# Tuning a minibinder against a Streptomyces STAS domain-containing protein

Our target was a STAS domain-containing protein from Streptomyces.

Target sequence: MPDDLSPARQHHGHHRLRGMGSRLLHPFRGRLFRVESTPDRVVVHLAGEMTTRNAVRTGKALEGLLRAGHVRLEIDLSEVTYLSSDGAAMFFMALRAAPRHGARVMATHAGPQARATLEVLGLLRVLEVYEGDGPSCSSCGNE

Starting binder: MSEEELTERELEIIRRAARVARKPGPGRDFLRSVLIDYFGVDEDNPEKARPKREDYREGLVILDIFAEFYERLYA

The two are predicted to dock like this:
Amino acid sequence: MPDDLSPARQHHGHHRLRGMGSRLLHPFRGRLFRVESTPDRVVVHLAGEMTTRNAVRTGKALEGLLRAGHVRLEIDLSEVTYLSSDGAAMFFMALRAAPRHGARVMATHAGPQARATLEVLGLLRVLEVYEGDGPSCSSCGNE
Amino acid sequence: MSEEELTERELEIIRRAARVARKPGPGRDFLRSVLIDYFGVDEDNPEKARPKREDYREGLVILDIFAEFYERLYA
Repeated sequence: MPDDLSPARQHHGHHRLRGMGSRLLHPFRGRLFRVESTPDRVVVHLAGEMTTRNAVRTGKALEGLLRAGHVRLEIDLSEVTYLSSDGAAMFFMALRAAPRHGARVMATHAGPQARATLEVLGLLRVLEVYEGDGPSCSSCGNE
Repeated sequence: MSEEELTERELEIIRRAARVARKPGPGRDFLRSVLIDYFGVDEDNPEKARPKREDYREGLVILDIFAEFYERLYA
């Protein structure tokens, strides 16, 4: 079964909606981010450069995951090679949506470059940011 | 490039971002750069805004998000 994460929908029904052509494992479709979820927690693994266009797309995907009712959203930056100021938009999109759904948002594995960008933008005041794993989640599953 | 007229709602997003960019603080330079790059204006002349890029709607999303964020920091 395809992922219930609907990778075909992460582009919001645009050019690749008709990916009827092939049933490859779609590694290139999940290449920028991969999602791991339990009923209470979702981890989104980002990769590569975070710039305006992919950040807005990613932010919309994050808003959708928050609507699904996960109480904890972790944004894993371990494979992010560059976070631009524009790229940080995804974090604010998630932070804007999170209170509506009673969710907690955090960034994990934030390297020095990503932390510096978040600091300059003032996001460190409102976004939980960790250099390693986030804190343990007593209500999450035993992963 | 084709140019489209900005709606009043879109102009209001730009005006808000300009008001925020006039205040000292984090993100001021970033908001100014988006205003210039996407709309050909800075914080002092938002009424002259015109779309400068085909993807100007992404610029509006950025301005809307970041202006709201920075207003909360300085409110």

Every structure and outcome here was computed, and none was measured in an assay.

## The binder's third helix

The first step paired I62M with F69V. In the starting design, our first parent, binder Ile62 touched target Thr52, and binder Phe69 lay against target Phe92 and Val126. The variant ranked about the same, so the parent stayed. Methionine touched target Asp86 instead, while valine kept Phe92 but lost Val126.

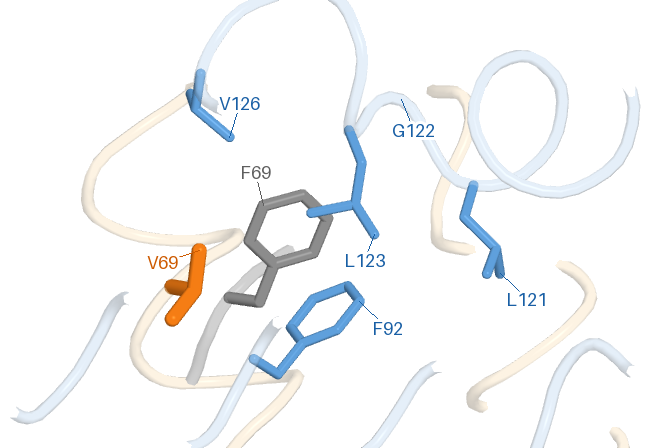
F69V near target Phe92 and Val126, with the old side chain gray, the new one orange and target residues blue. Each close-up shows one of several predicted models, with close polar atoms joined by dashes; the description keeps to bonds found in a majority of the models.

Next came I62Y and F66N, replacing the isoleucine beside target Thr52 and a phenylalanine resting on target Ala89 and Leu121. Predicted binding was weaker. The variant could not be placed reliably on the target, so we had no contacts to explain why.

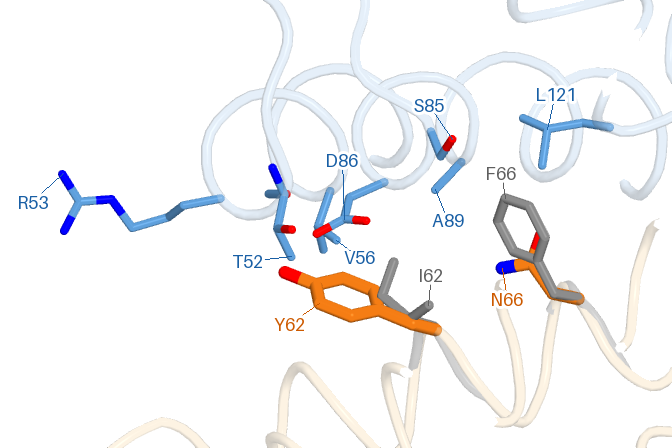
I62Y and F66N, laid onto the parent's pose, near target Thr52, Ala89 and Leu121.

The following step combined E58T, at a glutamate touching target Arg53, with F66A, at that same ring on Ala89 and Leu121. This was a far better predicted binder and became the parent. Threonine met target Thr52, alanine met target Phe92, and binder Pro26 and Phe30 gained target Gly122 and Phe92, respectively. Perhaps a small, helix-friendly alanine let the surfaces settle closer, though neither mutation was tested alone.

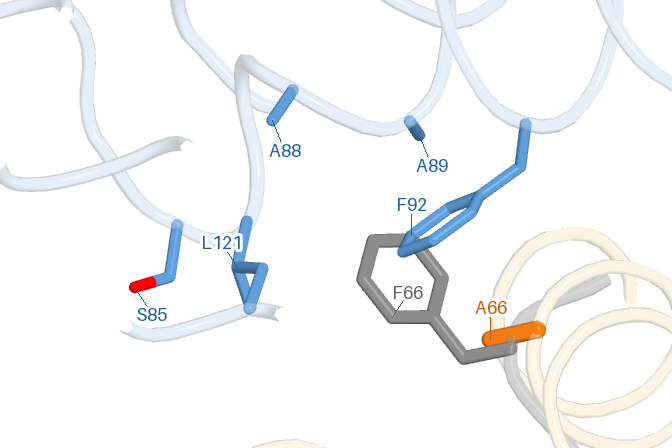
F66A among target Ala89, Phe92 and Leu121.

## The hydrophobic patch around target Phe92 and Val126

Now consider F30K, in the binder's second helix, where the ring touched target Ser85, Asp86, Phe92 and Leu121. It ranked far worse. Lysine made a hydrogen bond to Ser85 and a salt bridge with Asp86, but lost Phe92. Those polar gains apparently could not repay the loss of aromatic packing.

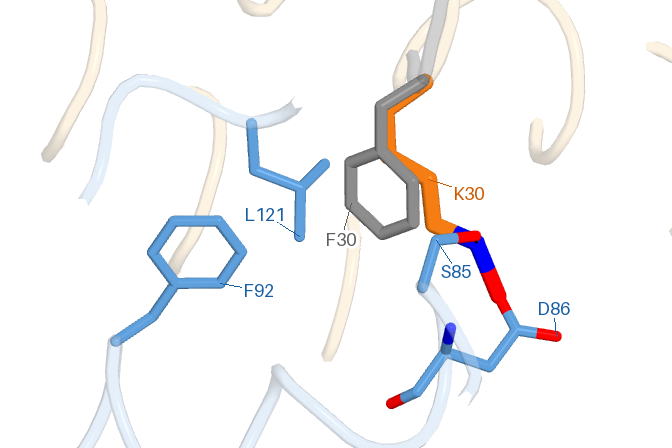
F30K beside target Ser85, Asp86, Phe92 and Leu121.

L73Y changed a leucine at the end of the third helix that only grazed target Val126. Predicted binding was far stronger, and the mutation was carried forward. Tyrosine packed against Val126 and made a backbone hydrogen bond to target Arg125, while binder Phe69 and Tyr74 both gained target Gly122. The larger residue probably helped seat this whole end of the helix.

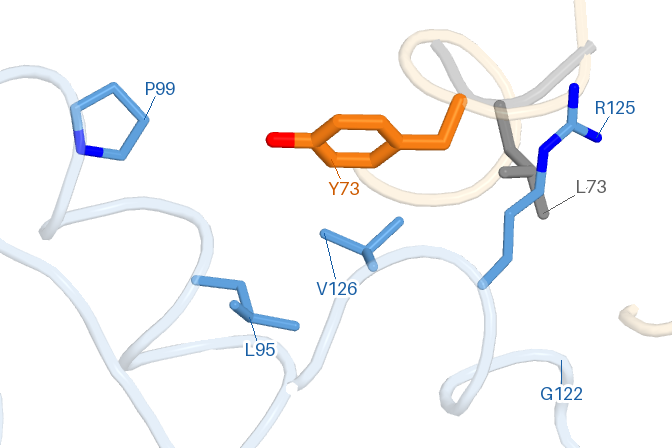
L73Y near target Gly122, Arg125 and Val126.

A66P then replaced the alanine facing target Phe92. It was predicted to impair binding greatly. No dependable pose emerged, but proline lacks the amide hydrogen a helix needs, so a distorted helix was a plausible cause.

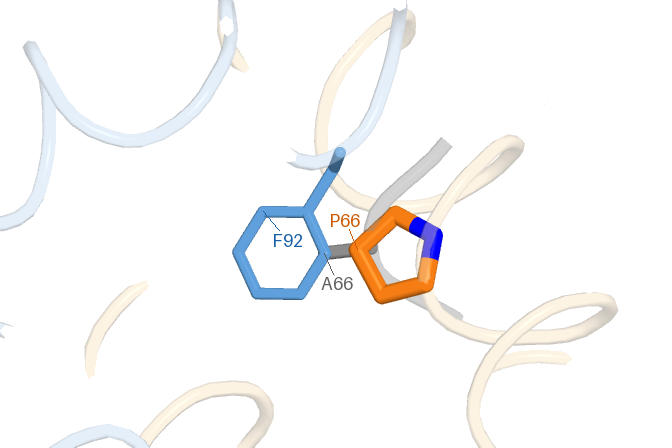
A66P opposite target Phe92.

I65M and F69L came together. The isoleucine touched target Phe92, Met93 and Arg96; the phenylalanine now touched target Phe92, Leu95, Gly122, Leu123 and Val126. The result was a far poorer predicted binder. Methionine lost Phe92, leucine lost Gly122 and Val126, and binder Tyr73 lost its hydrogen bond. Both replacements were hydrophobic, which suggested that shape mattered too.

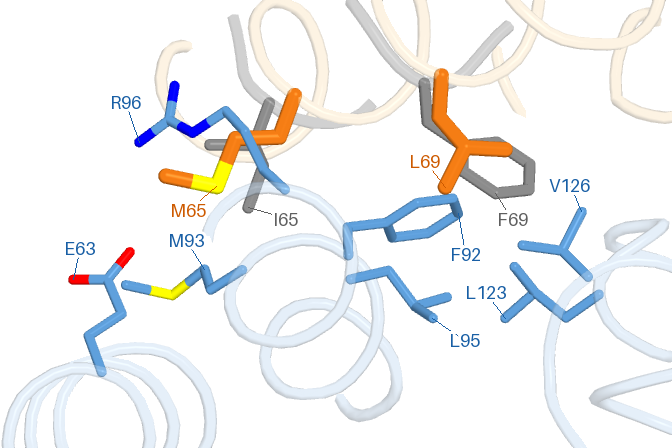
F69L and I65M around target Phe92, Met93, Leu95 and Val126.

F69V returned at that same ring, this time with Y74Q, at a loop tyrosine that touched target Arg125 and hydrogen-bonded to the backbone of target Gly122. The pair ranked far worse, with no trustworthy pose to inspect. Recall that valine was tolerated in the first step, so the cost may have reflected the lost tyrosine, the changed parent, or both.

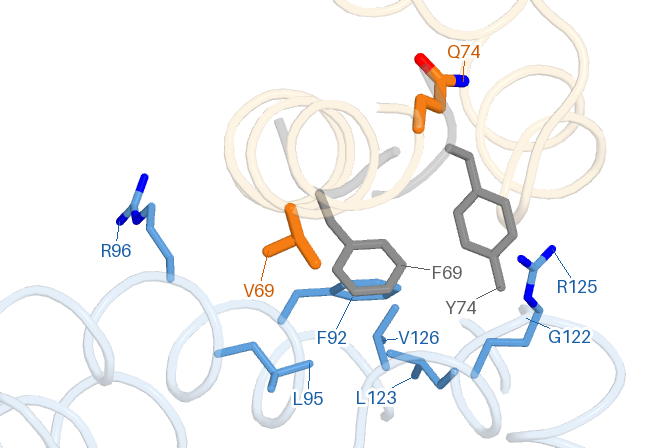
F69V and Y74Q near target Phe92, Gly122 and Arg125.

## The charged rim and the target loop at Gly122

The next step joined D37R, at a second-helix aspartate with no lasting target contact, to I65Y, at the isoleucine on target Phe92, Met93 and Arg96. It was predicted to improve binding and became the parent. Arginine formed a salt bridge with target Asp86. Tyrosine kept the old packing and added hydrogen bonds to target Glu63 and Arg96. Either mutation could have helped, since each added polar partners without sacrificing hydrophobic ones.

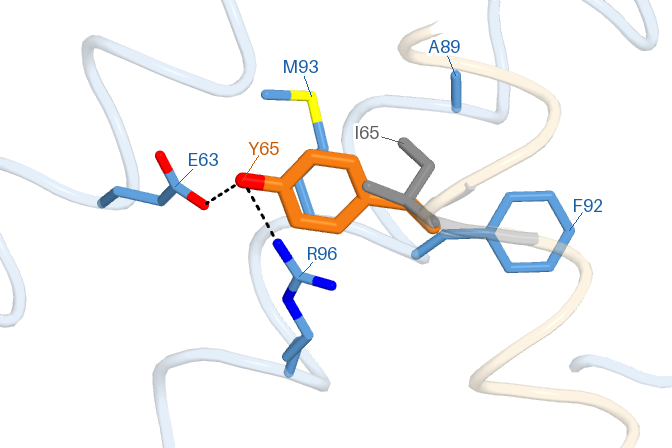
I65Y among target Glu63, Phe92, Met93 and Arg96.

P26W and D55L altered binder loops, where proline touched target Gly122 and aspartate brushed target Thr52. Predicted binding was essentially unchanged, and the parent stayed. Tryptophan spread from target Glu119 through Gly122, and leucine packed against Thr52, while binder Phe30 lost target Asp86. Broader contact at the edges evidently brought no net gain.

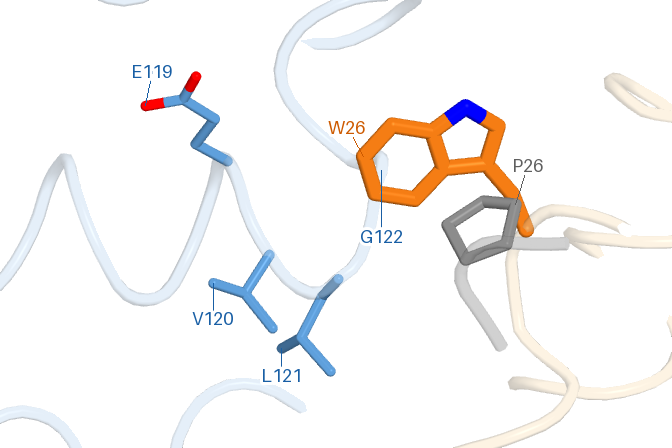
P26W beside target Glu119, Val120, Leu121 and Gly122.

What about Y73M, at the tyrosine holding target Arg125 and Val126? It ranked level with the parent and was not kept. Methionine retained Val126 without the hydrogen bond. Since the original leucine had scarcely reached Val126, that packing may have mattered more than the bond.

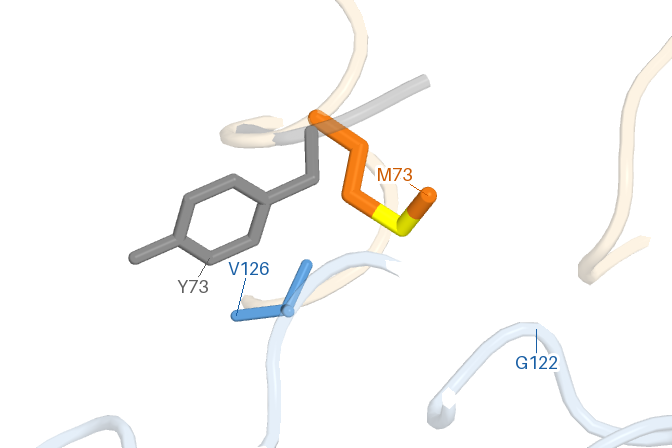
Y73M near target Gly122 and Val126.

Next door, Y74F removed the hydroxyl from the tyrosine against target Gly122 and Arg125. The variant was a comparable predicted binder, leaving the parent in place. Phenylalanine kept both neighbors but lost the hydrogen bond to Gly122, suggesting that the ring did most of the work.

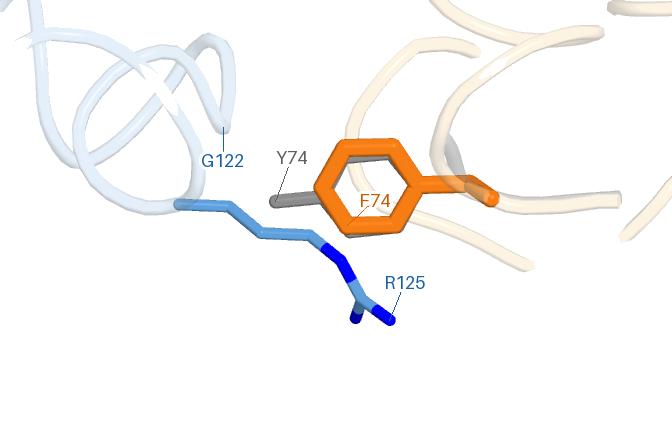
Y74F against target Gly122 and Arg125.

## From target Val56 across the central patch

D29R and V61I changed a second-helix aspartate without a stable partner and a third-helix valine touching target Val56 and Met93. The ranking hardly moved, and neither was retained. Arginine found no steady partner either, while isoleucine kept only Val56, so this contact with Met93 seemed dispensable.

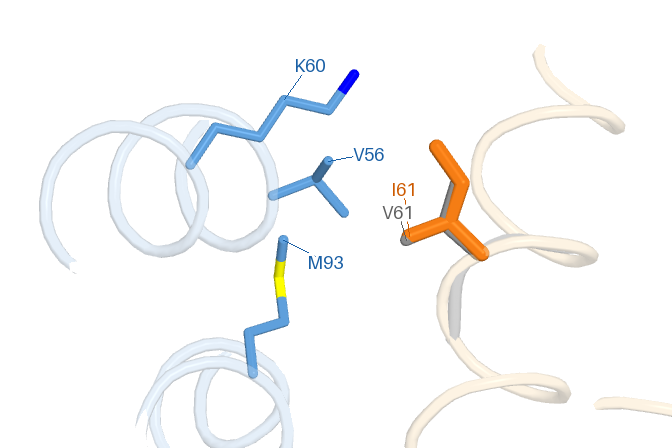
V61I near target Val56, Lys60 and Met93.

D55S came with F69Y, changing the aspartate skimming target Thr52 and the ring spanning target Phe92, Leu95, Gly122, Leu123 and Val126. Predicted binding was similar, and the parent remained. Serine stayed marginal; tyrosine preserved the packing and hydrogen-bonded to the backbones of Gly122 and Leu123. Those bonds may only have repaid the cost of taking a hydroxyl out of water.

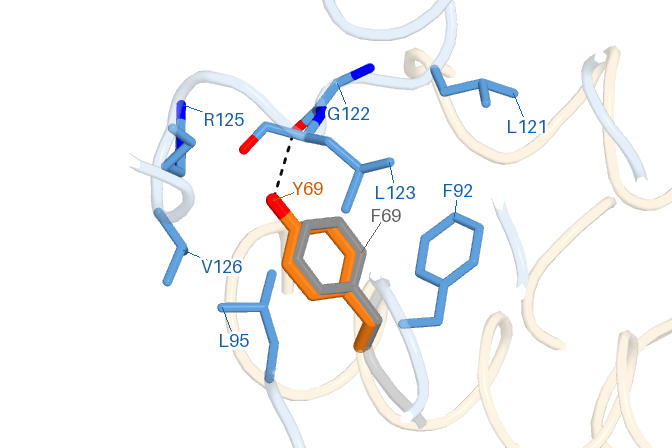
F69Y among target Phe92, Leu95, Gly122, Leu123 and Val126.

Y65W and Y74N replaced tyrosines, the first hydrogen-bonded to target Glu63 and Arg96, the second to target Gly122. This variant ranked worse. Tryptophan kept target Met93 but shifted toward target Val56, leaving Glu63, Phe92 and Arg96, while asparagine made no lasting contact. Either loss could have been responsible.

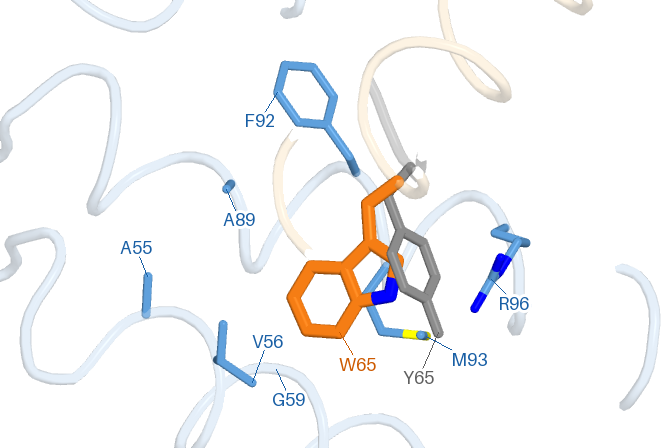
Y65W near target Val56, Phe92, Met93 and Arg96.

T58D put a charge where threonine had touched target Thr52. Predicted binding held steady, and the threonine stayed. Aspartate kept Thr52, reached target Val56 and formed a salt bridge with target Arg53. Such bridges compete with water, which may explain the lack of gain.

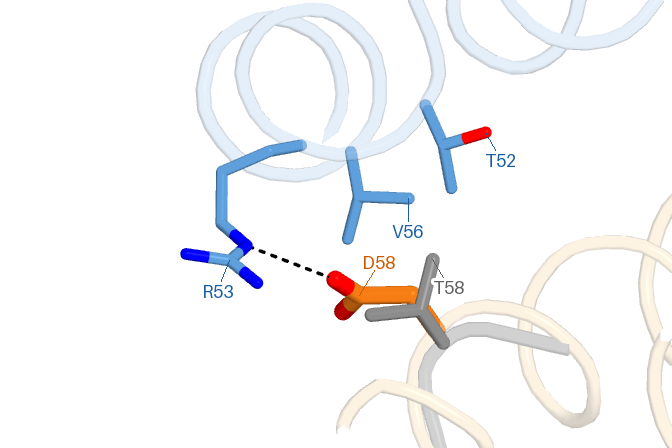
T58D beside target Thr52, Arg53 and Val56.

F30Y and D55N changed the ring on target Ser85, Asp86, Phe92 and Leu121, and the aspartate at the fringe of target Thr52. The pair ranked alongside the parent without replacing it. Tyrosine hydrogen-bonded to Asp86 and the Ser85 backbone, while asparagine stayed peripheral. Unlike lysine earlier, tyrosine kept Phe92, which was probably why it was tolerated.

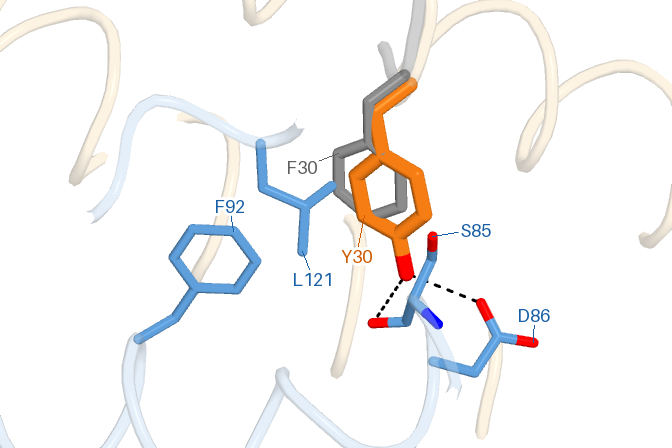
F30Y beside target Ser85, Asp86, Phe92 and Leu121.

## The whole interface

The best design carried D37R, E58T, I65Y, F66A and L73Y. It was a far better predicted binder than the start, with a confidently modelled interface.

Final binder: MSEEELTERELEIIRRAARVARKPGPGRDFLRSVLIRYFGVDEDNPEKARPKREDYRTGLVILDYAAEFYERYYA

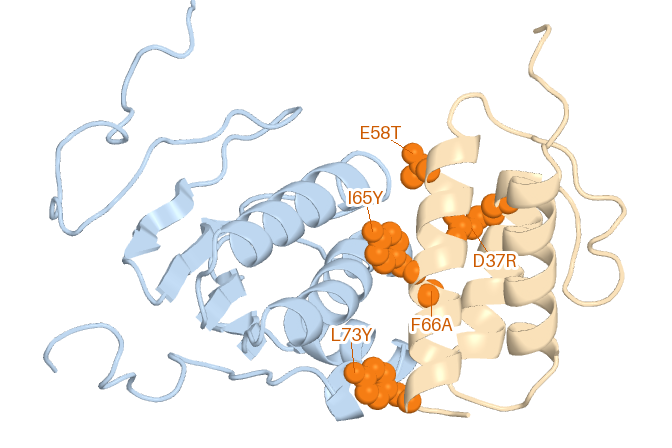
The final complex, with the target pale blue, the binder pale orange and side chains that differ from the start as orange spheres.

So what did this target want? The predictions favored aromatic rings around target Phe92: phenylalanine or tyrosine at binder positions 30 and 69, and tyrosine at 65, which also reached target Glu63 and Arg96. They favored a small alanine at binder position 66 and arginine at 37, opposite target Asp86, although these, like Tyr65, arrived in paired mutations. Binder position 73 suited tyrosine or methionine reaching target Val126, and position 74 suited a ring, with or without its hydroxyl.

The predictions argued against lysine at binder position 30, proline at 66, and combinations that stripped packing from 65, 69 and 74 in the later parents. Binder positions 26, 29, 55, 58 and 61 tolerated the changes tried, and extra hydrogen bonds or salt bridges alone never guaranteed stronger predicted binding.